The binder covers one face of a long helix in the target, a GspI C-terminal domain-containing protein of the type II secretion system from Betaproteobacteria. Small and hydrophobic side chains line this face, with polar and charged ones among them, and two helices of the 94-residue minibinder lie against it.

Target sequence: MLLIFVLMGFLLQSVRSVQREIERTLVAAEVMSLRTELQLAVASAINRGQEGQIAHWAGKNPLELAGRPPDARSLPGPESGPRIGQQWNWDGARGLLAYDYEDGGQLTLRIVGVRDRPAEGWSLGGGLVLVREQK

Starting design: DDDDDDEKILKMLEKFKEQLEIILKLADSGKLSKKSQKILIDIATEIYKYEVKIVKIYVKNRSKSSSKDLKEILEIYESNFKLISKILKKIKKN

Predicted structure:
């Protein structure tokens, strides 16, 4: 009896561990796609001679700058999946784009200027950095 | 967990393909500043690195049952590598 509960506990934890890895991988793909769209927007602005406008993108919603809906609330795919309620949320007061994982962890993204600090995030070009924090 | 994960990976690879096609069009235009060229190279390089990582994780964790989905994933994966190589060659010549 007790051994069966211990084995069930290990099996359940293993399944949850795989689910967390898959979610983290899919969210990382969404972040990479967003990063790419932001970098394309910067490159296009530079090509149009609008480099001076790029500095004003710091603190703005990355989804809007990428040309996405400002509340891209679903991962790609059917809305009626195990991830209903998982979504990107924009916190305008703090200038953060947040994603809440199913396991309770959180990922935040923000666009900052690079002038005062060496880049610890992903360089977007044009003096901008996409800062990622995971808690 | 099974066919659902394959579909999500396919959609992601197709999205990267769309992004690479936009980059290739910009590279073909011949009107790129040096700053824009550096940004486009960085994008193509990062897509390459990320696709290698994703496919390694996918192959490692798949419960082998559908070779059709795997074939489609690998075909887009290979096509995207060819696009990346083409982009880098175009920018290098300009």
């Amino acid at each position: 009896m007790l051994l069966i509960f211990v084995l069930m506990g290990f099996l359940l934890q293993s399944v949850r561990s795989v689910q967390r890895e898959i979610e983290r991988t899919l969210v990382a793909a969404e972040v990479m796609s967003l990063r790419t769209e932001l970098q394309l927007a910067v490159a296009s602005a530079i090509n149009r001679g609008q480099e001076g406008q790029i500095a004003h993108w710091a603190g703005k919603n990355p989804l809007e700058l990428a040309g996405r809906p400002p509340d891209a609330r679903s991962l790609p795919g059917p809305e009626s999946g195990p991830r209903i309620g998982q979504q990107w949320n924009w916190d305008g007061a703090r200038g953060l784009l947040a994603y809440d994982y199913e396991d309770g962890g959180q990922l935040t993204l923000r666009i900052v200027g690079v002038r005062d600090r060496p880049a610890e995030g992903w360089s977007l070009g044009g003096g901008l950095v996409l800062v990622r924090e995971q808690k | 967990d099974d066919d659902d994960d394959d579909e999500k990976i396919l959609k992601m690879l197709e999205k990267f393909k769309e992004q690479l096609e936009i980059i290739l069009k910009l590279a073909d235009s011949g009107k790129l500043s040096k700053k824009s060229q550096k940004i486009l190279i960085d994008i193509a390089t990062e897509i390459y690195k990320y696709e290698v990582k994703i496919v390694k994780i996918y192959v490692k964790n798949r419960s082998k049952s559908s070779s059709k989905d795997l074939k489609e994933i690998l075909e887009i994966y290979e096509s995207n590598f060819k696009l990346i190589s083409k982009i880098l060659k175009k920018i290098k010549k300009n």

All structures and binding effects here are inferred by computation, and none is measured. Each trial changes binder residues in the running best and is compared with it.

## Trial 1: S36E, R62A

S36, on helix 2, hydrogen-bonds to target N47 and the backbone of target A43, while loop residue R62 has no stable contact. The pair of changes is expected to enhance affinity greatly and is carried forward. The binder shifts, bringing E36 and I39 against target L124, and I43 and E46 against target W122. This new hydrophobic packing may outweigh the lost hydrogen bonds.

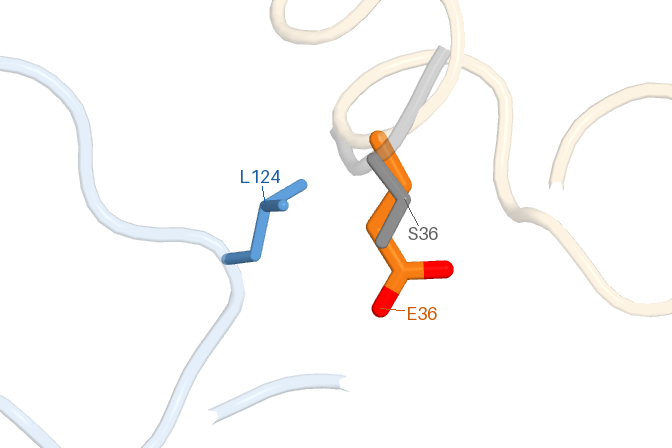
S36E beside target L124, with the old binder laid onto the new pose (old side chain gray, new orange, target residues blue). In every panel, a dashed line is a polar contact in that particular model; a bond that most other predictions lack is treated as absent in the text.

## Trial 2: K11A, E36K, L40F

K11, on helix 1, grazes target S80, and binder E36 and L40 both rest on target L124. The variant scores far below the running best. It cannot be placed reliably on the target, perhaps because a charge reversal and a bulky ring disturb the same patch.

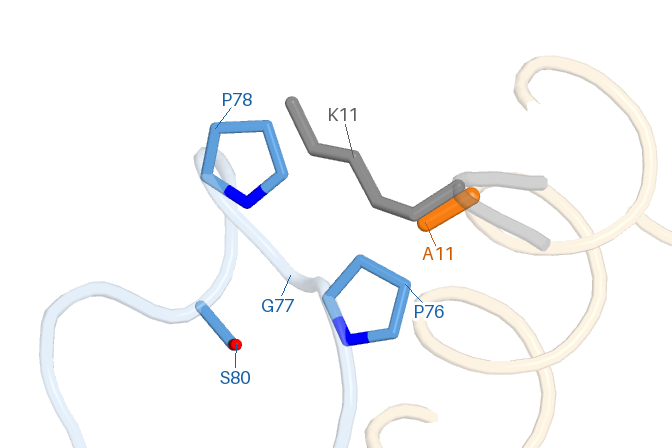
K11A near target P76, P78 and S80.

## Trial 3: L26F, I57L

Binder L26, on helix 1, lightly contacts target L40, A43 and N47; I57, on helix 2, sits against target E21, I22 and T25. Together the changes are predicted to impair binding severely. F26 lies on target A43, S44 and N47, and L57 keeps its partners, but the binder moves. E36 and I39 leave target L124, which may account for the loss.

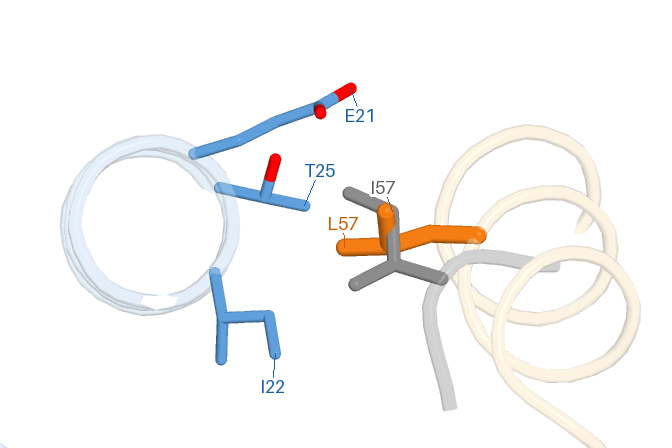
I57L with target E21, I22 and T25.

## Trial 4: I39V, L40M

Both of these helix 2 residues pack against target L124. Replacing them is computed to be strongly unfavorable. M40 reaches target L40, while V39 only brushes target Q39, suggesting that valine is too short to fill the space.

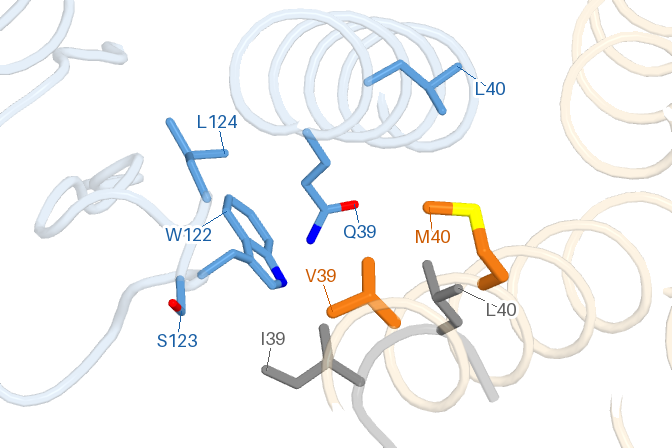
I39V and L40M among target Q39, L40, W122 and L124.

## Trial 5: K8V, Q19S, E46M

On helix 1, K8 lies against target L26, R83 and I84, and Q19 hydrogen-bonds to target S33 and E37. E46 contacts target M32 and W122. The set is expected to hurt badly, and no dependable complex emerges. Serine probably cannot span the distance that glutamine bridges, though the other changes may also contribute.

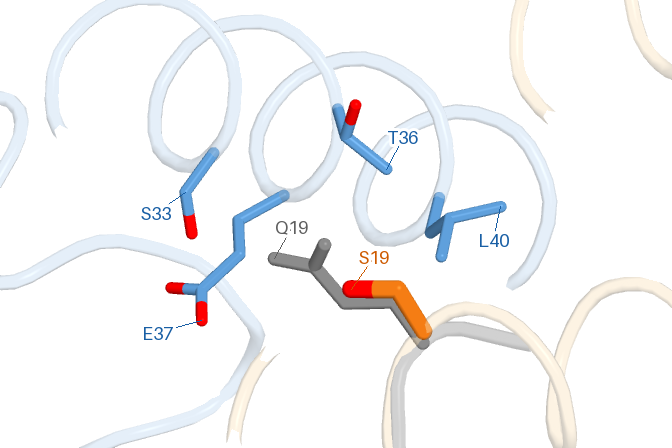
Q19S near target S33, T36 and E37, with the variant laid onto the earlier pose.

## Trial 6: K8A, F16I

K8 covers target L26, R83 and I84, and F16, further along helix 1, rests on target M32. This design scores far below the running best, and its placement is uncertain. Both replacements are smaller and may leave gaps under the helix.

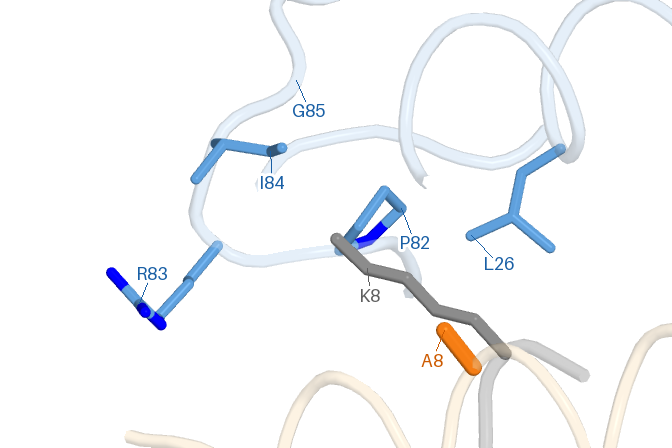
K8A beside target L26, R83 and I84.

## Trial 7: D1T, I39K, I57L

Terminal D1 has no regular partner, I39 meets target L124, and I57 meets target E21, I22 and T25. The changes are expected to reduce affinity. K39 packs against target W122 and L124, and L57 keeps the same neighbors. The contacts alone do not explain the decline, although a charge on a hydrophobic patch could be costly.

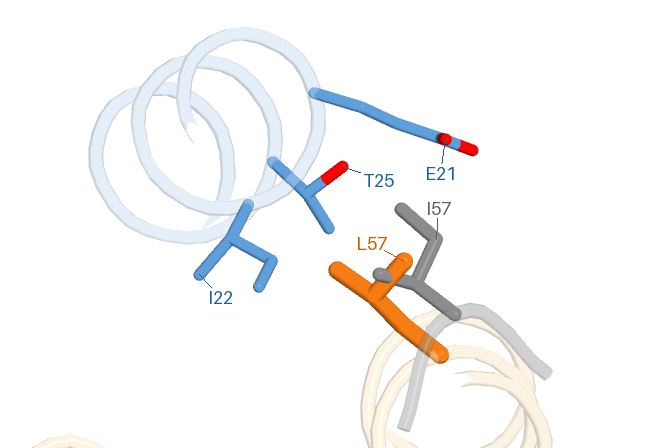
I57L against target E21, I22 and T25.

## Trial 8: K15Q, L26M, I54P

K15, on helix 1, forms a salt bridge with target E30, close to the like charge of target R68. Binder L26 skims target L40, A43 and N47, and I54 leans on target L26. The combination is computed to be highly unfavorable. In a shifted pose, Q15 hydrogen-bonds to target S33, M26 grazes target A43, and P54 meets target T25. The lost salt bridge and a proline inside helix 2 are both plausible causes.

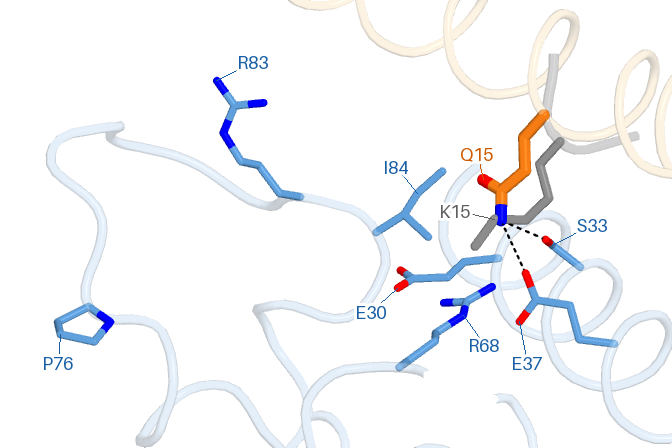
K15Q among target E30, S33, E37 and R68.

## Trial 9: E46L, K53R

Along helix 2, E46 lies against target M32 and W122, while K53 just reaches target T25. The changes are predicted to impair binding sharply. No clear binding mode remains to show why, but position 46 may prefer a polar tip.

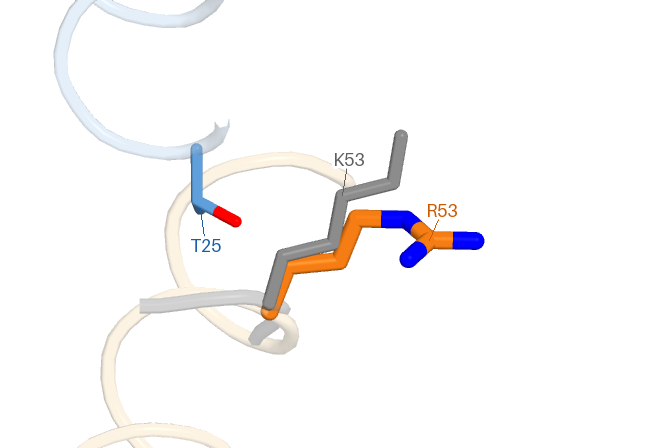
K53R near target T25, with the variant laid onto the earlier pose.

## Trial 10: K8R, D42Q, Y50M

K8 contacts target L26, R83 and I84. On helix 2, D42 brushes target W122, and Y50 covers target A28, A29 and M32. The set is predicted to improve binding and becomes the running best. R8 stays on target L26 and adds a salt bridge to target E30, Q42 settles against target W122, and M50 covers the two alanines. The added charge pair or methionine's flexible fit could help, but neither is tested alone.

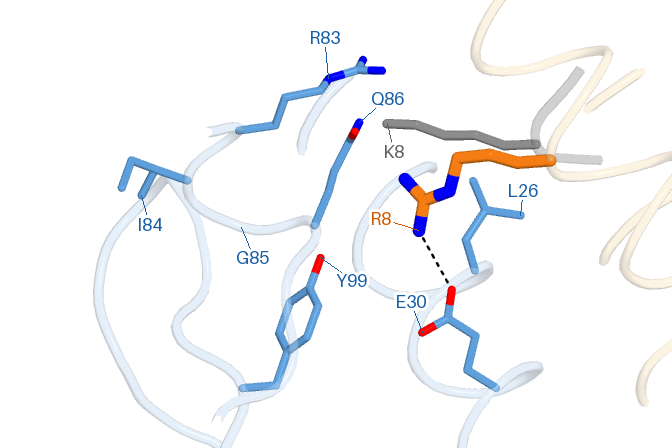
K8R with target L26, E30 and R83.

## Trial 11: R8K, E46N, N61H

R8 engages target L26 and E30. E46 touches target M32, forms a salt bridge with target R35 and hydrogen-bonds to target W122. N61, ending helix 2, grazes target V18 and I22. The variant is expected to reduce affinity greatly. The binder shifts, and H61 packs against target V18 and hydrogen-bonds to target E21. K8 and N46 keep only their packing on target L26 and M32, respectively, so the lost polar links may outweigh the gain.

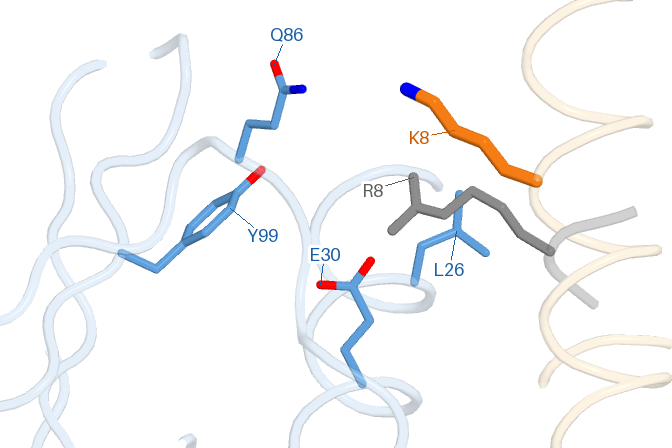
R8K beside target L26 and E30.

## Trial 12: I9K, K15Q, I39M

I9, on helix 1, lightly touches target L26, K15 pairs with target E37, and I39 sits on target W122 and L124. The changes are expected to hurt considerably and yield no trustworthy pose. Removing the charge opposite target E37 is one possible cause, and altered hydrophobic packing is another.

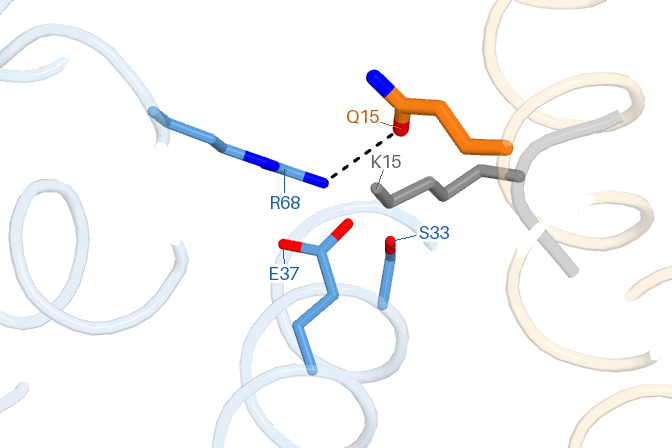
K15Q near target S33, E37 and R68.

## Trial 13: D5S, E36D, K60R

D5, early in helix 1, skims target I22, E36 rests on target L124, and K60, late in helix 2, pairs with target E21. The variant scores about level with the running best and is not carried forward. D36 retains its packing and hydrogen-bonds to the backbone of target G125, R60 keeps the salt bridge, and E46 loses target W122. Preserving charge at 36 and 60 may be why the changes are tolerated.

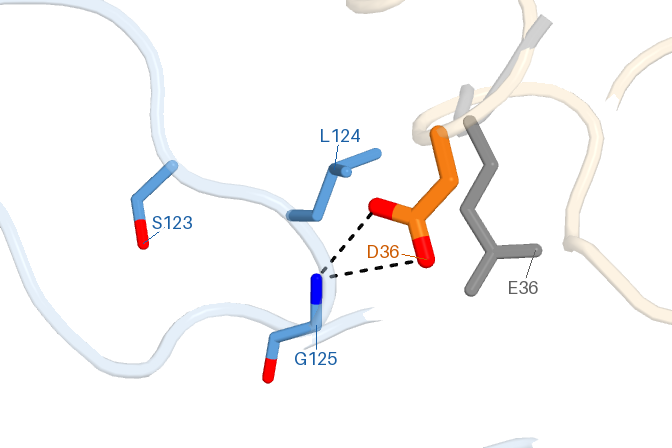
E36D beside target S123, L124 and G125.

## Trial 14: E7N, K15H, K60R

E7, on helix 1, makes no lasting contact, while K15 and K60 form salt bridges with target E37 and E21, respectively. The result is computed to be very unfavorable, with no well-defined complex. Since K60R is tolerated in trial 13, suspicion falls mainly on histidine, which is shorter than lysine and mostly uncharged.

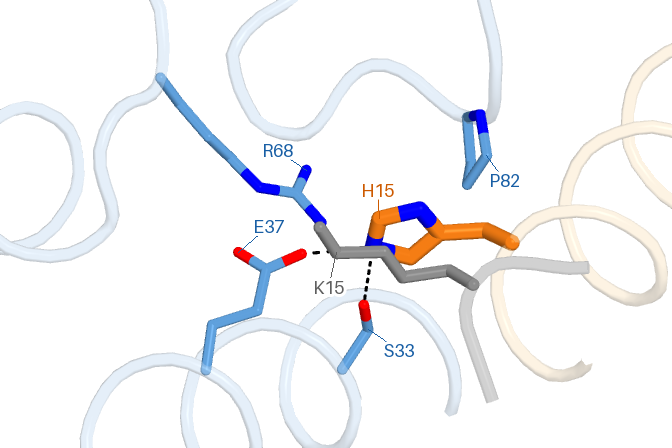
K15H near target S33, E37 and R68.

## Trial 15: L26R, K53R, I57V

Binder L26 sits loosely by target L40, A43 and N47, K53 grazes target T25, and I57 packs against target E21, I22 and T25. This design scores far below the running best and finds no reliable position. Arginine may suit the largely nonpolar surroundings of position 26 poorly, and valine offers less packing surface.

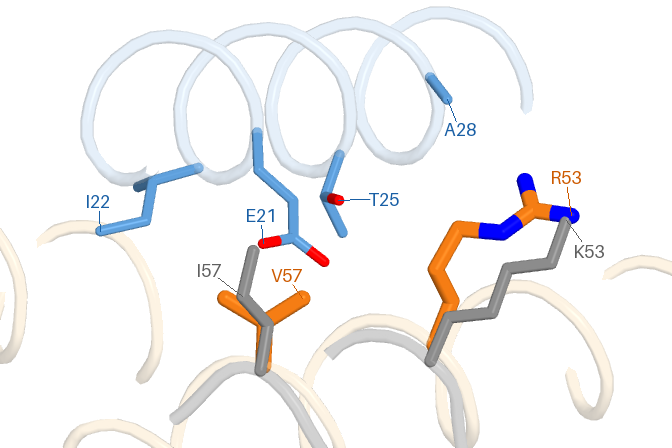
I57V and K53R near target E21, I22 and T25, with the variant laid onto the earlier pose.

## Trial 16: M50P, A62S, S66K

M50 covers target A28 and A29, whereas loop residues A62 and S66 have no consistent target partner. The changes are predicted to impair binding heavily, leaving the pose unresolved. Proline is the likeliest cause, since it removes a long side chain and interrupts the backbone hydrogen bonding of helix 2.

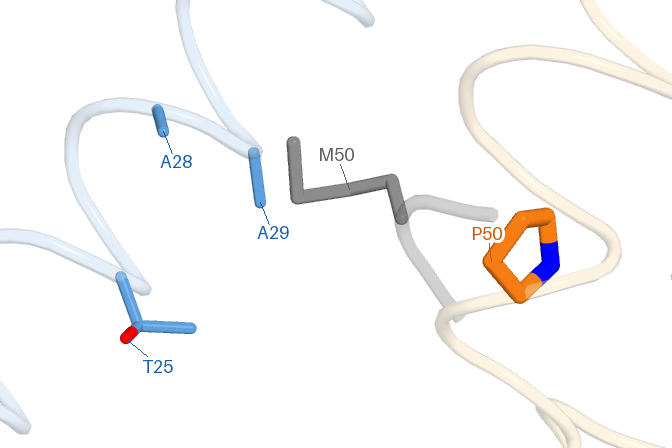
M50P by target T25, A28 and A29, with the variant laid onto the earlier pose.

## Trial 17: L26F, Q42D, E46N

Binder L26 only brushes target L40, A43 and N47. Q42 rests on target W122, and E46 engages target M32, R35 and W122. The combination is expected to enhance affinity and is carried forward. F26 packs against target A43, S44 and N47, and N46 stays on target M32. D42 forms a salt bridge with target R35 and a hydrogen bond with target Q39. E36 trades target L124 for target I46, and K35 pairs with target E51.

L26F and E46N each appear in an earlier unfavorable set, so context seems to matter. D42 may make the charge at 46 dispensable by taking over target R35.

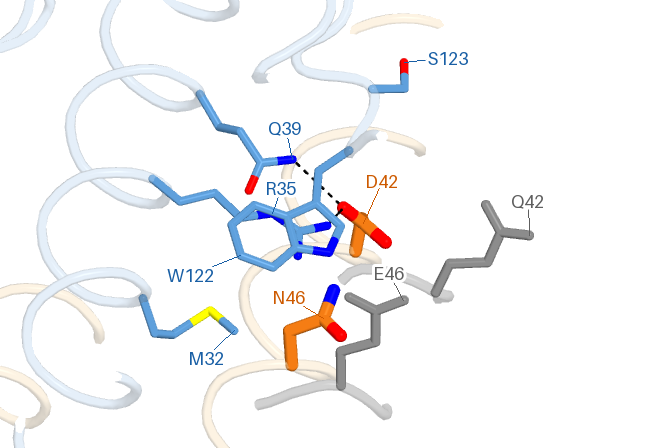
E46N and Q42D with target M32, R35, Q39 and W122.

## Trial 18: I39V, D42F, M50P

I39 now lies on target Q39 and A43, D42 bonds to target R35 and Q39, and M50 covers target A28, A29 and M32. The set is expected to hurt severely, and no convincing complex results. Reduced packing, a lost salt bridge and a proline within helix 2 could all contribute.

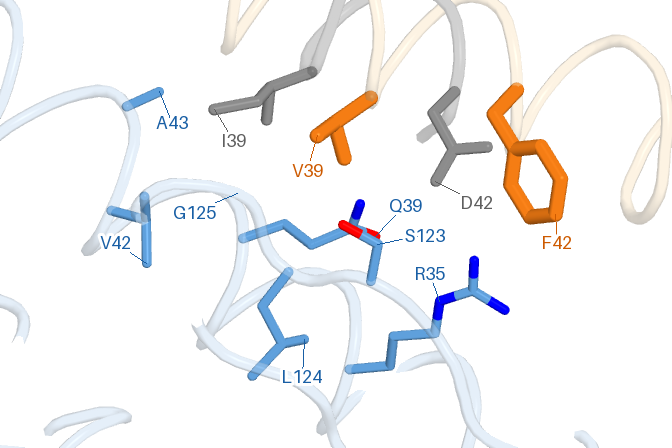
I39V and D42F near target R35, Q39 and A43, with the variant laid onto the earlier pose.

## Trial 19: R8V, K11H, K15L

R8 lies against target L26 and R83, K11 has no stable contact, and K15 pairs with target E37. The variant scores far below the running best. The binder shifts, V8 keeps only target L26, and L15 merely grazes target S33. Helix 1 probably suffers from losing long, positive side chains opposite the target's glutamates.

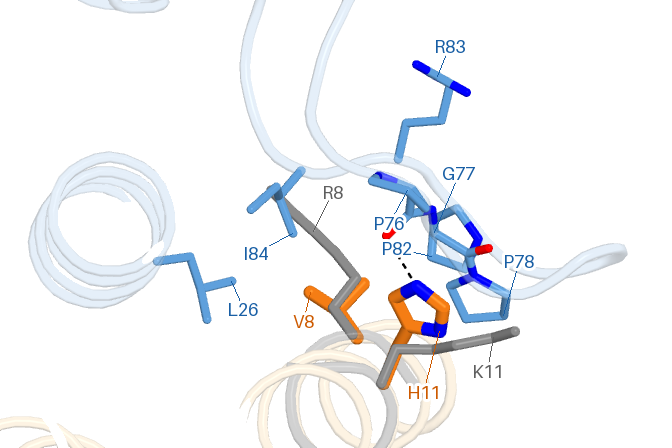
R8V and K11H near target L26, P78 and R83.

## The resulting design

The best design overall comes from trial 17 and is predicted to bind far better than the start. It carries K8R, L26F, S36E, E46N, Y50M and R62A, with position 42 back at aspartate.

Final sequence: DDDDDDERILKMLEKFKEQLEIILKFADSGKLSKKEQKILIDIATNIYKMEVKIVKIYVKNASKSSSKDLKEILEIYESNFKLISKILKKIKKN

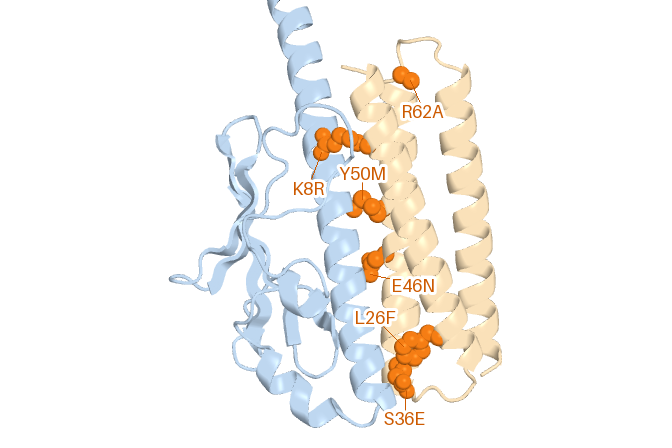
The whole final complex, with the target pale blue, the binder pale orange and side chains that differ from the start as orange spheres.

## What this target wants

The predictions favor a hydrophobic strip across both binder helices. M12, F16, M50 and I54 cover the area around target A29 and M32, while I23, F26, I39 and I43 cover the stretch from target T36 to N47. Isoleucine appears preferred at 39, and at 57 opposite target E21 and T25.

Around that strip, they favor complementary polar groups on the binder: lysine at 15 for target E37, glutamine at 19 for target S33, a positive residue at 60 for target E21, and an acid at 42 or 46 for target R35. The higher-scoring designs also have a long basic side chain at 8, an acidic one at 36 and a polar one at 46.

The predictions disfavor proline in helix 2, replacing K15, and shrinking the hydrophobic residues at 16, 39 or 57. Every trial combines changes, so these preferences for single positions remain inferences.